Mutating an antibody Fv against a restriction-modification specificity domain

The target is a type I restriction modification DNA specificity domain-containing protein from Moraxellaceae, possibly a single domain of it: MQLKDLAKIFVGLNKKFINQGDTLITVRQLTAQNFTDLGTLEIDDNPDSLVAISPEVFTTQQLQVGDVLLVARGFNMRSVIVRAQDMGDIPLVVGVNCFILRAKPNLLLPEVLVSLLNSEYGQAWLATHNRATVTATISVGRLKKWQIDVPSQENQQKLADFFWQNIATLQALNQLMQQHQRTASAVFHTLMPQGSHHDQ

The starting antibody Fv has a heavy and a light chain: VH: EVQLVESGGGLVQPGRSLRLSCAASGFPLSLYKMHWARQVPGKGLEWVSGIKGPGGYTEYADSVKGRFAMSRDNAKNSLYLEMNSLRTEDTALYYCAKLSVILTPNGYYYEVVWGQGTTVTVSS VL: DIQMTQSPSSLSASVGDRVTITCRASQSVRKRLSWYQQKPGKAPKLLINSASRLQSGVPPWFSGSGSGTDFTLTISSLQPEDFATYYCQQRFGGRSTFGQGTKVEIK

Modelled complex:
């Protein structure tokens, strides 16, 4: 099946729509800087990412839980999934350098889509089908035509369960590693005193 | 003018059900994150649930999850809270609230608009 | 749910006193912490958002600090209109929890 048959695909917010109109809604505009290597978003409370858009633009651009975001420009075309926990007090949009892929119900799980895009196979396809004269890009039209062998619904569910288990495991391991690094730093400071030769 | 008006409170026996309504005026409620909160007599303020986004994504406090269901009707510009399996500890003044963020030249601030509340009493 | 433990439950103070109210979260909420003031018979008023951001129209003798799990609301010089109940609220991850409140009473 072609990707366009499995998901709605559209472009993120163009800056020309910012501050246009009489009534404006404040949203947080995400960029590739918010994309983690785990396929998830990292969102801070930086006010510099806040923009104001019209209700009409907001209705079409606001992100939903389960949306898959793909960096459409540059050499690192990684993707992330929007989670319920990412949906804080301020609505989210993504910038025009990203595509929003909204998997169609009962055809494709969004976890399978984000896993495919970030897989070695998906990354190889993206690398082969981008064209760079100055900056590597992929067109929405080319992405829509991508032929995908869709797993069975049973295997899609197994992949989705593994996706979430893998994220939870990797986050726990990262927390443990940071804890260990803090311990190692404290040990170093304990064992490397400065200026001790001045204390006779 | 932004207004939120709650209704549907009353006296109800434990184990029974009640539906609260919140009529919004002066803004399209689908554009904003909306909340239910309650204030228990002799105790403090408690967040109950929230609804947001075009899909109407809901979140619930652990104390009400599985018993309460929040929904909205965008055409009637109204919120609802279906309260099932009511307990005496659910006795409270229930508010709906609108959360918005306002950009200013110097940054931003939050605005929370509260309704007047509707009282639910769960007693045998 | 993330538990919010607020201290003290009540305090008595005189006009001009420095008042400190603390709030501790059971896990990190980063800076997604708000402070509210509530007077009897009225809806809560948002004072501080994002741990330290004073909201529009809030007097400058209010300040907030903290990050992660430990947060403080400070009233540097208590005014007659500041006798009220104060609540912290976390809004991390789309859910919310209030602290149990701190009643500030006239001594």
């Amino acid at each position: 099946m072609q990707l366009k048959d499995l998901a709605k695909i559209f472009v993120g917010l163009n800056k020309k729509f910012i501050n246009q109109g009489d009534t404006l809604i404040t949203v947080r505009q995400l960029t590739a800087q918010n994309f983690t290597d785990l396929g998830t978003l990292e969102i801070d409370d930086n006010p510099d990412s806040l923009v104001a858009i019209s209700p009409e633009v907001f209705t079409t651009q606001q992100l939903q839980v389960g949306d898959v975001l793909l960096v459409a420009r540059g050499f690192n075309m990684r993707s992330v999934i929007v989670r319920a926990q990412d949906m804080g007090d301020i609505p989210l949009v993504v910038g025009v350098n990203c595509f929003i892929l909204r998997a169609k119900p009962n055809l494709l799980l969004p976890e399978v889509l984000v896993s495919l895009l970030n897989s070695e196979y998906g990354q190889a396809w993206l690398a082969t089908h981008n064209r760079a004269t100055v900056t590597a890009t992929i067109s929405v039209g080319r992405l829509k035509k991508w032929q995908i062998d869709v797993p069975s619904q049973e295997n899609q569910q197994k992949l989705a369960d593994f996706f979430w288990q893998n994220i939870a495991t990797l986050q726990a391991l990262n927390q443990l590693m940071q804890q260990h690094q803090r311990t190692a730093s404290a040990v170093f400071h304990t064992l490397m005193p400065q200026g001790s030769h001045h204390d006779q | 003018e932004v207004q939120l008006v709650e209704s549907g409170g009353g006296l109800v026996q434990p184990g029974r059900s009640l539906r609260l309504s919140c009529a919004a005026s002066g803004f399209p409620l689908s554009l904003y994150k909306m909340h239910w909160a309650r204030q228990v007599p002799g105790k403090g303020l408690e967040w109950v649930s929230g609804i947001k986004g075009p899909g109407g994504y809901t979140e619930y406090a652990d104390s009400v999850k599985g018993r309460f269901a929040m929904s909205r009707d965008n055409a009637k510009n109204s919120l609802y809270l279906e309260m099932n399996s009511l307990r005496t500890e659910d006795t409270a003044l229930y508010y709906c609230a609108k959360l918005s963020v306002i950009l200013t030249p110097n940054g931003y601030y939050y605005e929370v608009v509260w309704g007047q509340g509707t009282t639910v009493t769960v007693s045998s | 749910d993330i538990q919010m433990t607020q201290s003290p439950s009540s305090l008595s103070a005189s006009v001009g006193d420095r008042v400190t109210i603390t709030c501790r979260a059971s896990q990190s909420v980063r800076k997604r912490l708000s402070w509210y003031q509530q007077k009897p018979g009225k809806a809560p008023k948002l004072l501080i958002n994002s741990a330290s951001r004073l909201q529009s129209g809030v007097p400058p003798w209010f300040s907030g600090s903290g990050s992660g799990t430990d947060f403080t609301l400070t009233i540097s010089s208590l005014q007659p209109e500041d006798f009220a109940t104060y609540y912290c609220q976390q809004r991390f991850g789309g859910r919310s929890t209030f602290g149990q409140g701190t009643k500030v009473e006239i001594k």

The site combines target strand residues (Ile25, Thr26, Leu50, Val51), helical residues (Pro47, Phe58, Ala84, Gln85) and loops bearing Asp45, Gln62 to Val65, and Met87 to Pro91. Antibody residues are marked heavy or light and numbered sequentially along each chain; unmarked residues are the target's. Every structure and effect on binding here comes from computer prediction, with nothing measured. Each mutant is made from, and compared with, the best design so far, the incumbent.

1. What do light p.Arg91Tyr and p.Gly93Tyr do in CDR-L3? Prediction: The mutant is expected to bind more weakly. Light Tyr93 packs on Gln85, which glycine only grazed. Light Tyr91 still lies against Asp89 but cannot form arginine's salt bridge, a plausible cost. The starting design remains the incumbent.

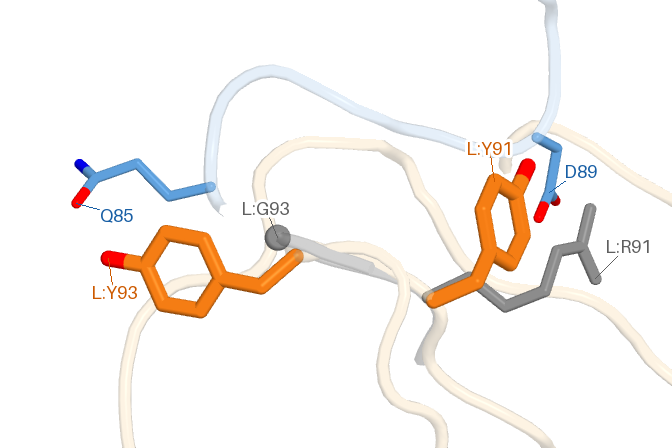
Light p.Arg91Tyr and p.Gly93Tyr near Asp89 and Gln85, with old side chains gray, new ones orange and target residues blue. Throughout, dashed lines are the polar contacts of just the one model drawn; some don't hold up in repeat predictions, and the text doesn't count them.

2. How does heavy p.Gly55Asn fare in CDR-H2? Prediction: The modelled interface is essentially unchanged. The glycine had no lasting contact, and asparagine merely brushes Gln64, while heavy Pro54 loses its packing there. The mutation is not kept.

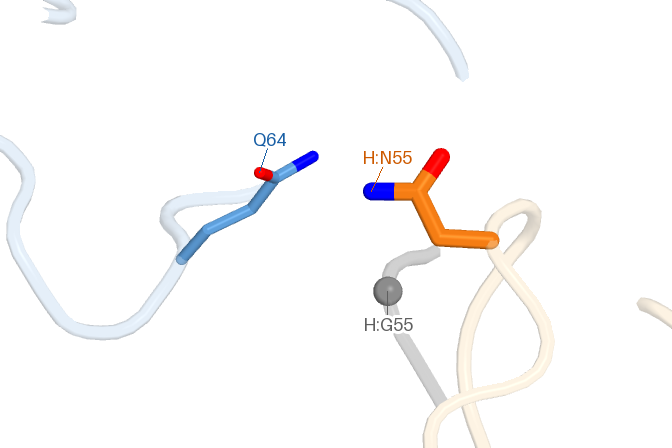
Heavy p.Gly55Asn beside Gln64.

3. What follows from heavy p.Pro54Asn with light p.Arg30Lys? Prediction: Expected binding stays about level. Heavy Asn54 only skims Gln62 and Gln64, where proline packed, and light Lys30 drops arginine's hydrogen bond to the Ile43 backbone. Heavy Lys33 also loses its Asp89 salt bridge. The contacts do not explain why this costs so little. The incumbent stays.

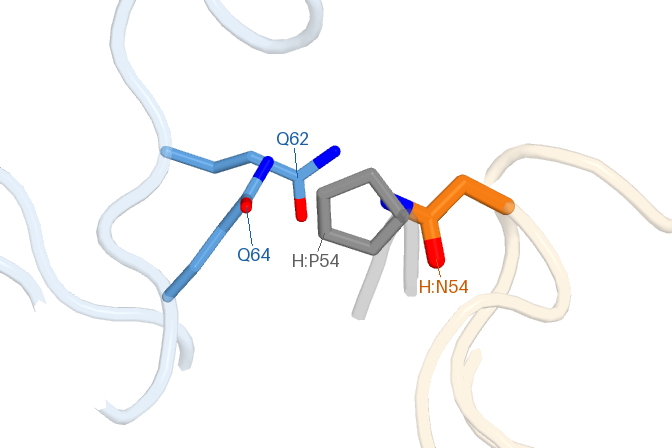
Heavy p.Pro54Asn with Gln62 and Gln64.

4. What about heavy p.Lys33Arg and p.Lys52Gln? Prediction: This pair is predicted to bind more tightly and becomes the incumbent. In CDR-H1, heavy Arg33 trades lysine's Asp89 salt bridge for packing on Asp89 and a hydrogen bond to the Gly88 backbone. Heavy Gln52 gives up lysine's packing and hydrogen bond at Met87. Arginine's broad, donor-rich tip may suit this loop, but neither mutation can be credited separately.

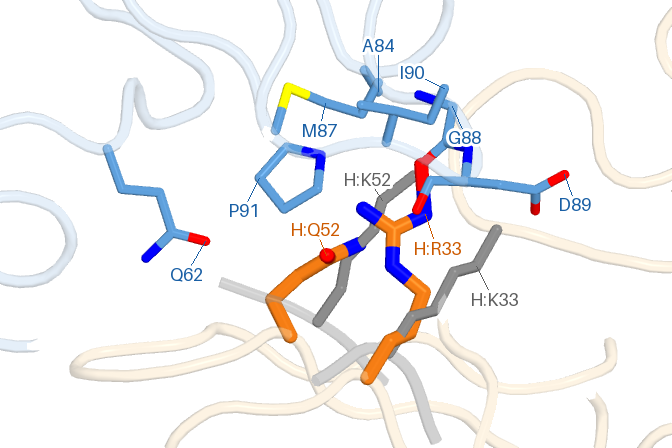
Heavy p.Lys33Arg and p.Lys52Gln with Gln62, Met87, Gly88 and Asp89.

5. What comes of heavy p.Arg33Phe plus light p.Arg32Asn? Prediction: The modelled interface holds roughly steady. Heavy Phe33 loses the Gly88 hydrogen bond and hardly reaches Asp89. In CDR-L1, light Arg32 was only loosely engaged, and asparagine makes no stable contact. New contacts from heavy Tyr108 to Asp45 and Ile90 may compensate. Neither mutation is kept.

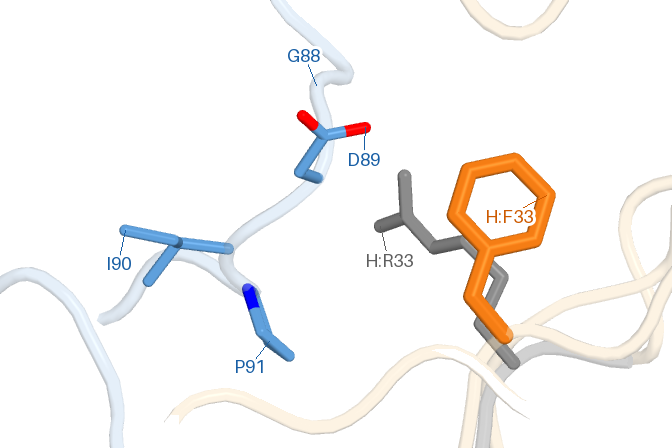
Heavy p.Arg33Phe beside Gly88 and Asp89.

6. How do heavy p.Tyr110Asp and light p.Gly94Arg affect binding? Prediction: The modelled interface deteriorates, and both are discarded. In CDR-H3, a ring that packed on Asp89 and Ile90 becomes a carboxylate near Asp89, probably a repulsive pairing. Light Arg94 also loses glycine's backbone hydrogen bond with Met87 and gains no firm contact.

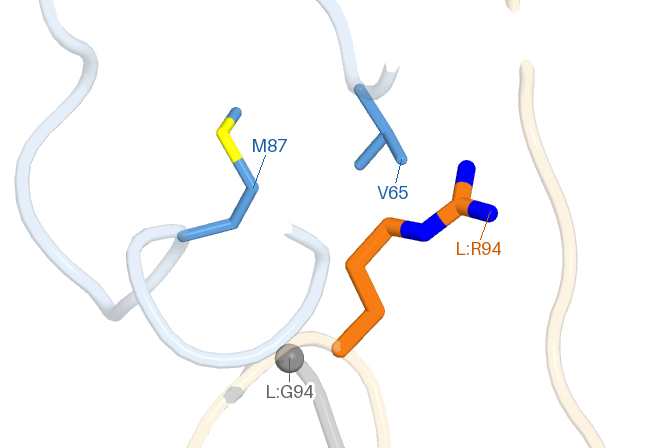
Light p.Gly94Arg with Val65 and Met87.

7. And light p.Gly94Pro alone? Prediction: Tighter binding is predicted, making this the incumbent. Proline replaces the backbone hydrogen bond to Met87 with packing on Ala84 and Gln85, and heavy Arg33 gains a salt bridge to Asp89. The compact ring seems to fit this helical surface and may also stiffen CDR-L3.

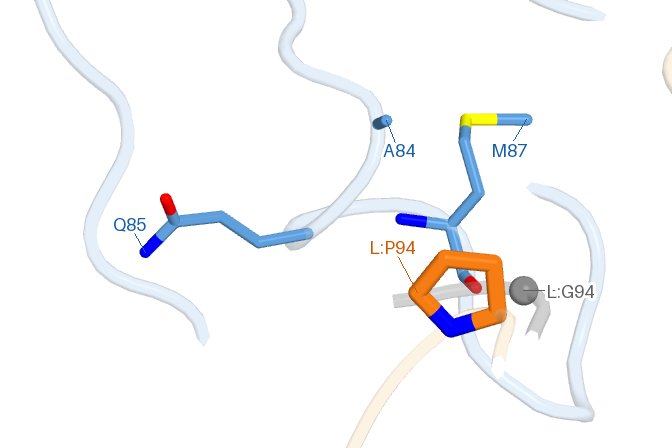
Light p.Gly94Pro with Ala84, Gln85 and Met87.

8. What happens with heavy p.Gly53Ala, heavy p.Gly55Asn and light p.Gln55Ala? Prediction: The mutant is predicted to bind more weakly and is set aside. Heavy Ala53 gains a backbone hydrogen bond to Gln62, heavy Asn55 remains as marginal as glycine, and light position 55 stays clear of the target. Heavy Leu31 loses Phe58, heavy Tyr57 loses Ala84, and the heavy Arg33 salt bridge breaks. The added methyl at heavy 53 may shift the loops, though it is not tested alone.

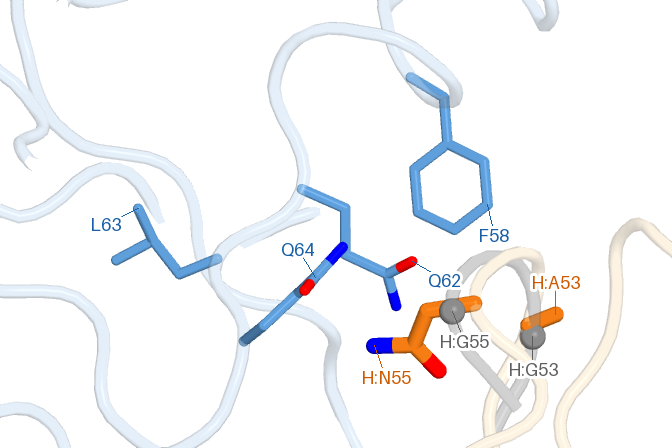
Heavy p.Gly53Ala and p.Gly55Asn near Phe58, Gln62, Leu63 and Gln64.

9. What is the effect of heavy p.Tyr57Phe with light p.Phe92Arg? Prediction: The modelled interface improves, and both are carried forward. Heavy Phe57 packs on Val65 and Ala84 just as tyrosine did, and neither residue at light 92 holds a contact. Shedding a hydroxyl may suit that nonpolar patch, but the contacts leave the gain unexplained.

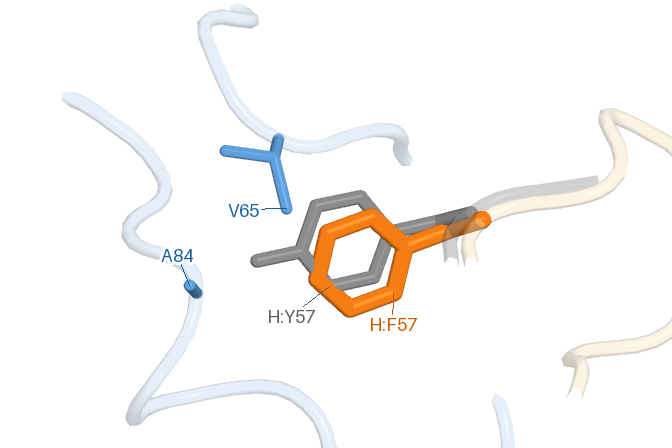
Heavy p.Tyr57Phe against Val65 and Ala84.

10. How does the combination of heavy p.Pro54Asn, heavy p.Gly55Asn and light p.Gln55Ala fare? Prediction: It is expected to bind more tightly and takes over as incumbent. Where proline packed on Phe58 and bonded to Gln62 through its backbone, heavy Asn54 keeps both partners and adds Thr59. Heavy Asn55, unlike glycine, packs on Gln62 and hydrogen-bonds to it and to the Leu63 backbone. Heavy Gly53 and Gln52 gain hydrogen bonds too, while light Ala55 remains uninvolved. Each mutation appeared earlier without a gain, so the benefit probably depends on context.

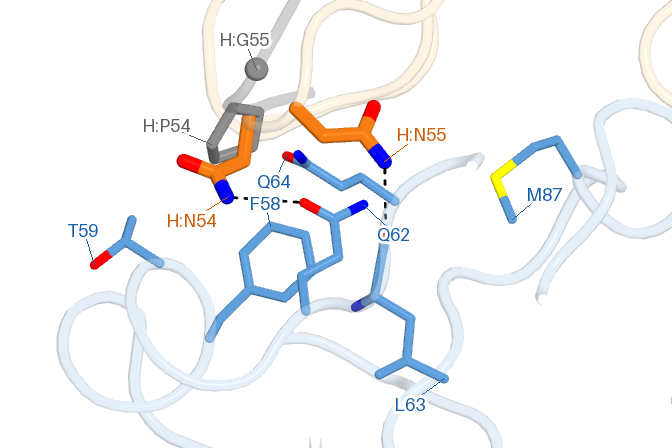
Heavy p.Pro54Asn and p.Gly55Asn with Phe58, Thr59, Gln62 and Leu63.

11. What results from heavy p.Tyr110Gly and light p.Arg91Leu? Prediction: The modelled interface deteriorates sharply, so the incumbent stands. Glycine removes tyrosine's packing and hydrogen bond at Asp89, and leucine keeps arginine's packing but not its salt bridge. Heavy Arg33 loses its bridge as well. Stripping Asp89 of polar partners is the likely cause.

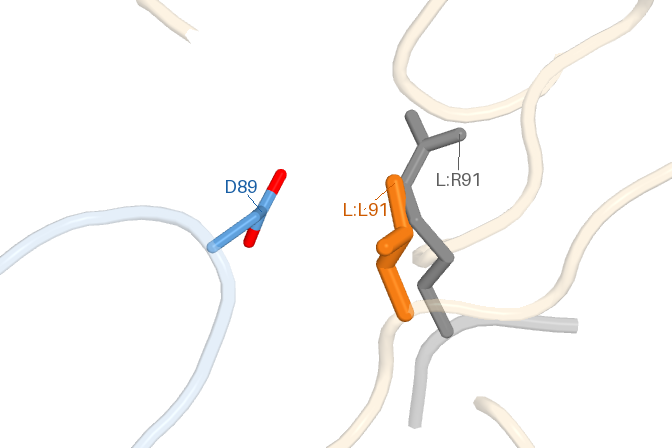
Light p.Arg91Leu beside Asp89.

12. What does heavy p.Phe57Trp change? Prediction: Expected binding is much the same. Tryptophan covers Val65, Ala84 and Met87 as phenylalanine does, so the patch apparently accepts a larger ring without rewarding it. Heavy Phe57 stays.

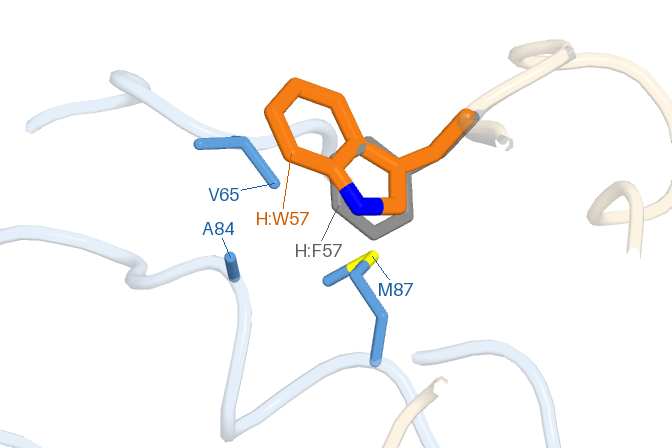
Heavy p.Phe57Trp against Val65, Ala84 and Met87.

13. How about heavy p.Ile102Asn and p.Tyr108Trp in CDR-H3? Prediction: There is no clear change in the modelled interface. Heavy position 102 only grazes Thr26 with either side chain, and tryptophan takes over tyrosine's packing on Pro47 and Leu50. Neither mutation is adopted.

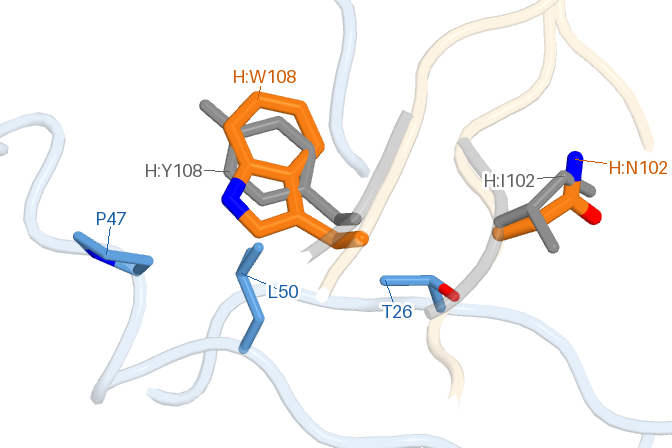
Heavy p.Ile102Asn and p.Tyr108Trp with Thr26, Pro47 and Leu50.

14. Where do light p.Arg91Trp and p.Gly93Glu lead? Prediction: Weaker binding is predicted, and the incumbent remains. Light Trp91 loses both the packing and the salt bridge to Asp89, and the heavy Arg33 bridge also goes. Light Glu93 is as peripheral as glycine. Less positive charge around Asp89 probably accounts for the decline.

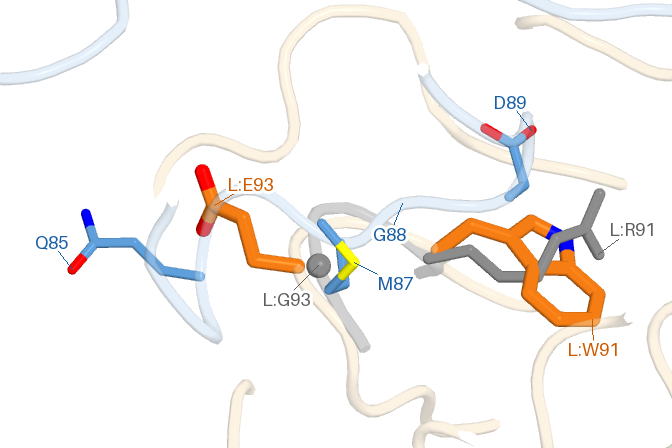
Light p.Arg91Trp and p.Gly93Glu near Gln85, Met87, Gly88 and Asp89.

15. What do heavy p.Tyr32Asp and light p.Arg32Trp bring? Prediction: The mutant is predicted to bind far more weakly and is dropped. Heavy Asp32 abandons tyrosine's packing on Ile25. Light Trp32 lies against Asp44 and Asp45 but lacks the Asp45 salt bridge that arginine makes in this incumbent. Heavy Gly53 and Asn55 also lose their backbone bonds to Gln62. Either mutation could be responsible, and new polar contacts elsewhere do not make up the loss.

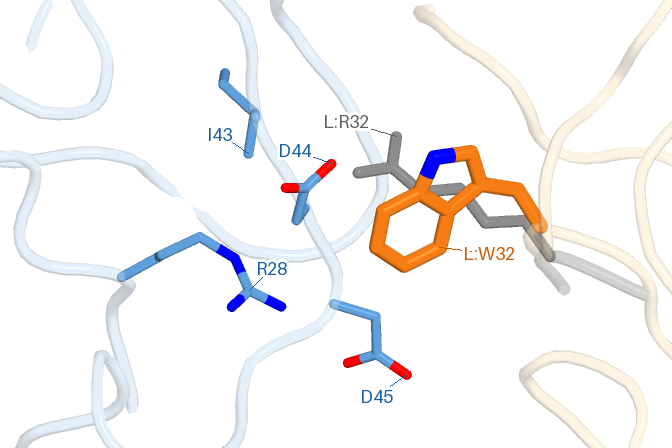
Light p.Arg32Trp with Arg28, Ile43, Asp44 and Asp45.

16. What happens with heavy p.Asn54Gly? Prediction: The modelled interface is about as good as before. Glycine gives up packing on Phe58 and Thr59 and the hydrogen bond to Gln62, but heavy Gln52 now bonds to Gln62, perhaps filling in. The asparagine side chain thus looks dispensable, although the incumbent retains it.

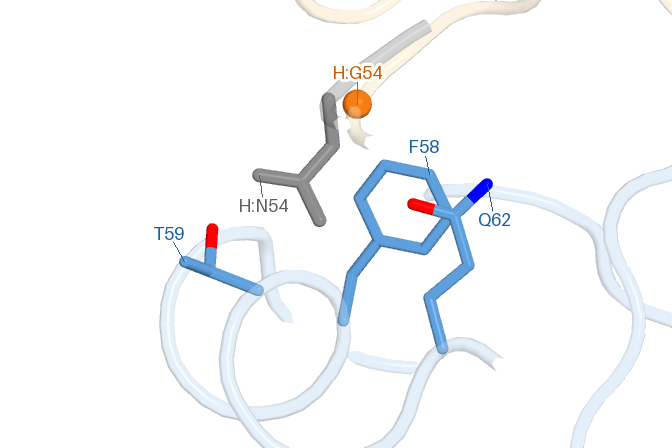
Heavy p.Asn54Gly with Phe58, Thr59 and Gln62.

17. What is the outcome of heavy p.Gly53Val with light p.Arg91Lys? Prediction: The modelled interface deteriorates greatly, and neither is kept. Light Lys91 preserves arginine's packing and salt bridge at Asp89. Heavy Val53 packs on Phe58 but loses glycine's backbone bond to Gln62, while heavy Asn55 lets go of Gln62 and heavy Tyr32 of Ile25. This suggests that the branched valine displaces the loop, though lysine may contribute.

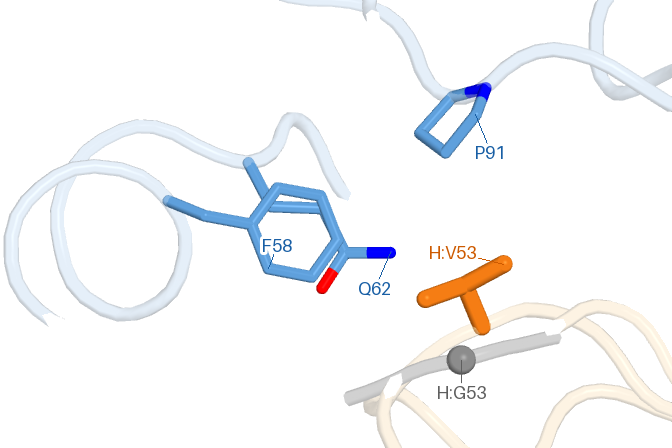
Heavy p.Gly53Val near Phe58, Gln62 and Pro91.

The best design overall is mutant 10: VH: EVQLVESGGGLVQPGRSLRLSCAASGFPLSLYRMHWARQVPGKGLEWVSGIQGNNGFTEYADSVKGRFAMSRDNAKNSLYLEMNSLRTEDTALYYCAKLSVILTPNGYYYEVVWGQGTTVTVSS VL: DIQMTQSPSSLSASVGDRVTITCRASQSVRKRLSWYQQKPGKAPKLLINSASRLASGVPPWFSGSGSGTDFTLTISSLQPEDFATYYCQQRRGPRSTFGQGTKVEIK

It carries heavy p.Lys33Arg, p.Lys52Gln, p.Pro54Asn, p.Gly55Asn and p.Tyr57Phe, and light p.Gln55Ala, p.Phe92Arg and p.Gly94Pro. It is predicted to bind far more tightly than the start, with a confidently modelled interface.

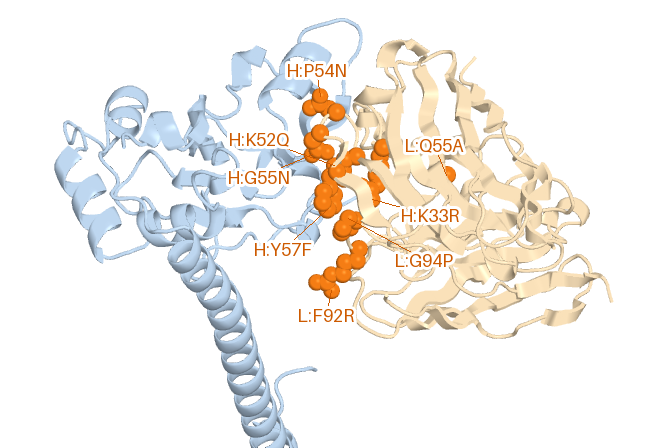
The final complex, with the target pale blue, the antibody pale orange and side chains that differ from the start as orange spheres.

What does this target want from a binder? The predictions favor surrounding Asp89 with positive charge and hydrogen-bond donors, here light Arg91, heavy Arg33 and heavy Tyr110, although phenylalanine at heavy 33 is tolerated in one pairing. Light Arg30 and Arg32 similarly complement Asp45. Along the Gln62 loop, the models favor glycine at heavy 53 and, in the right context, asparagine at heavy 55, while heavy 54 is permissive.

Nonpolar contacts complete the modelled interface: proline at light 94 on Ala84 and Gln85, an aromatic ring at heavy 57 on Val65, Ala84 and Met87, and another at heavy 108 on Pro47 and Leu50. Heavy Tyr32 covers Ile25. Heavy Leu31, Val101 and Leu103 pack around Ile25, Thr26 and Leu50, but are never varied.

The predictions disfavor replacing light Arg91 or heavy Tyr110, adding a side chain at heavy 53, placing an acid next to Asp89, and removing heavy Tyr32 together with light Arg32. These warnings all come from combined mutations, so each position's share is inferred. Enlarging the rings at heavy 57 or 108 shows no predicted benefit.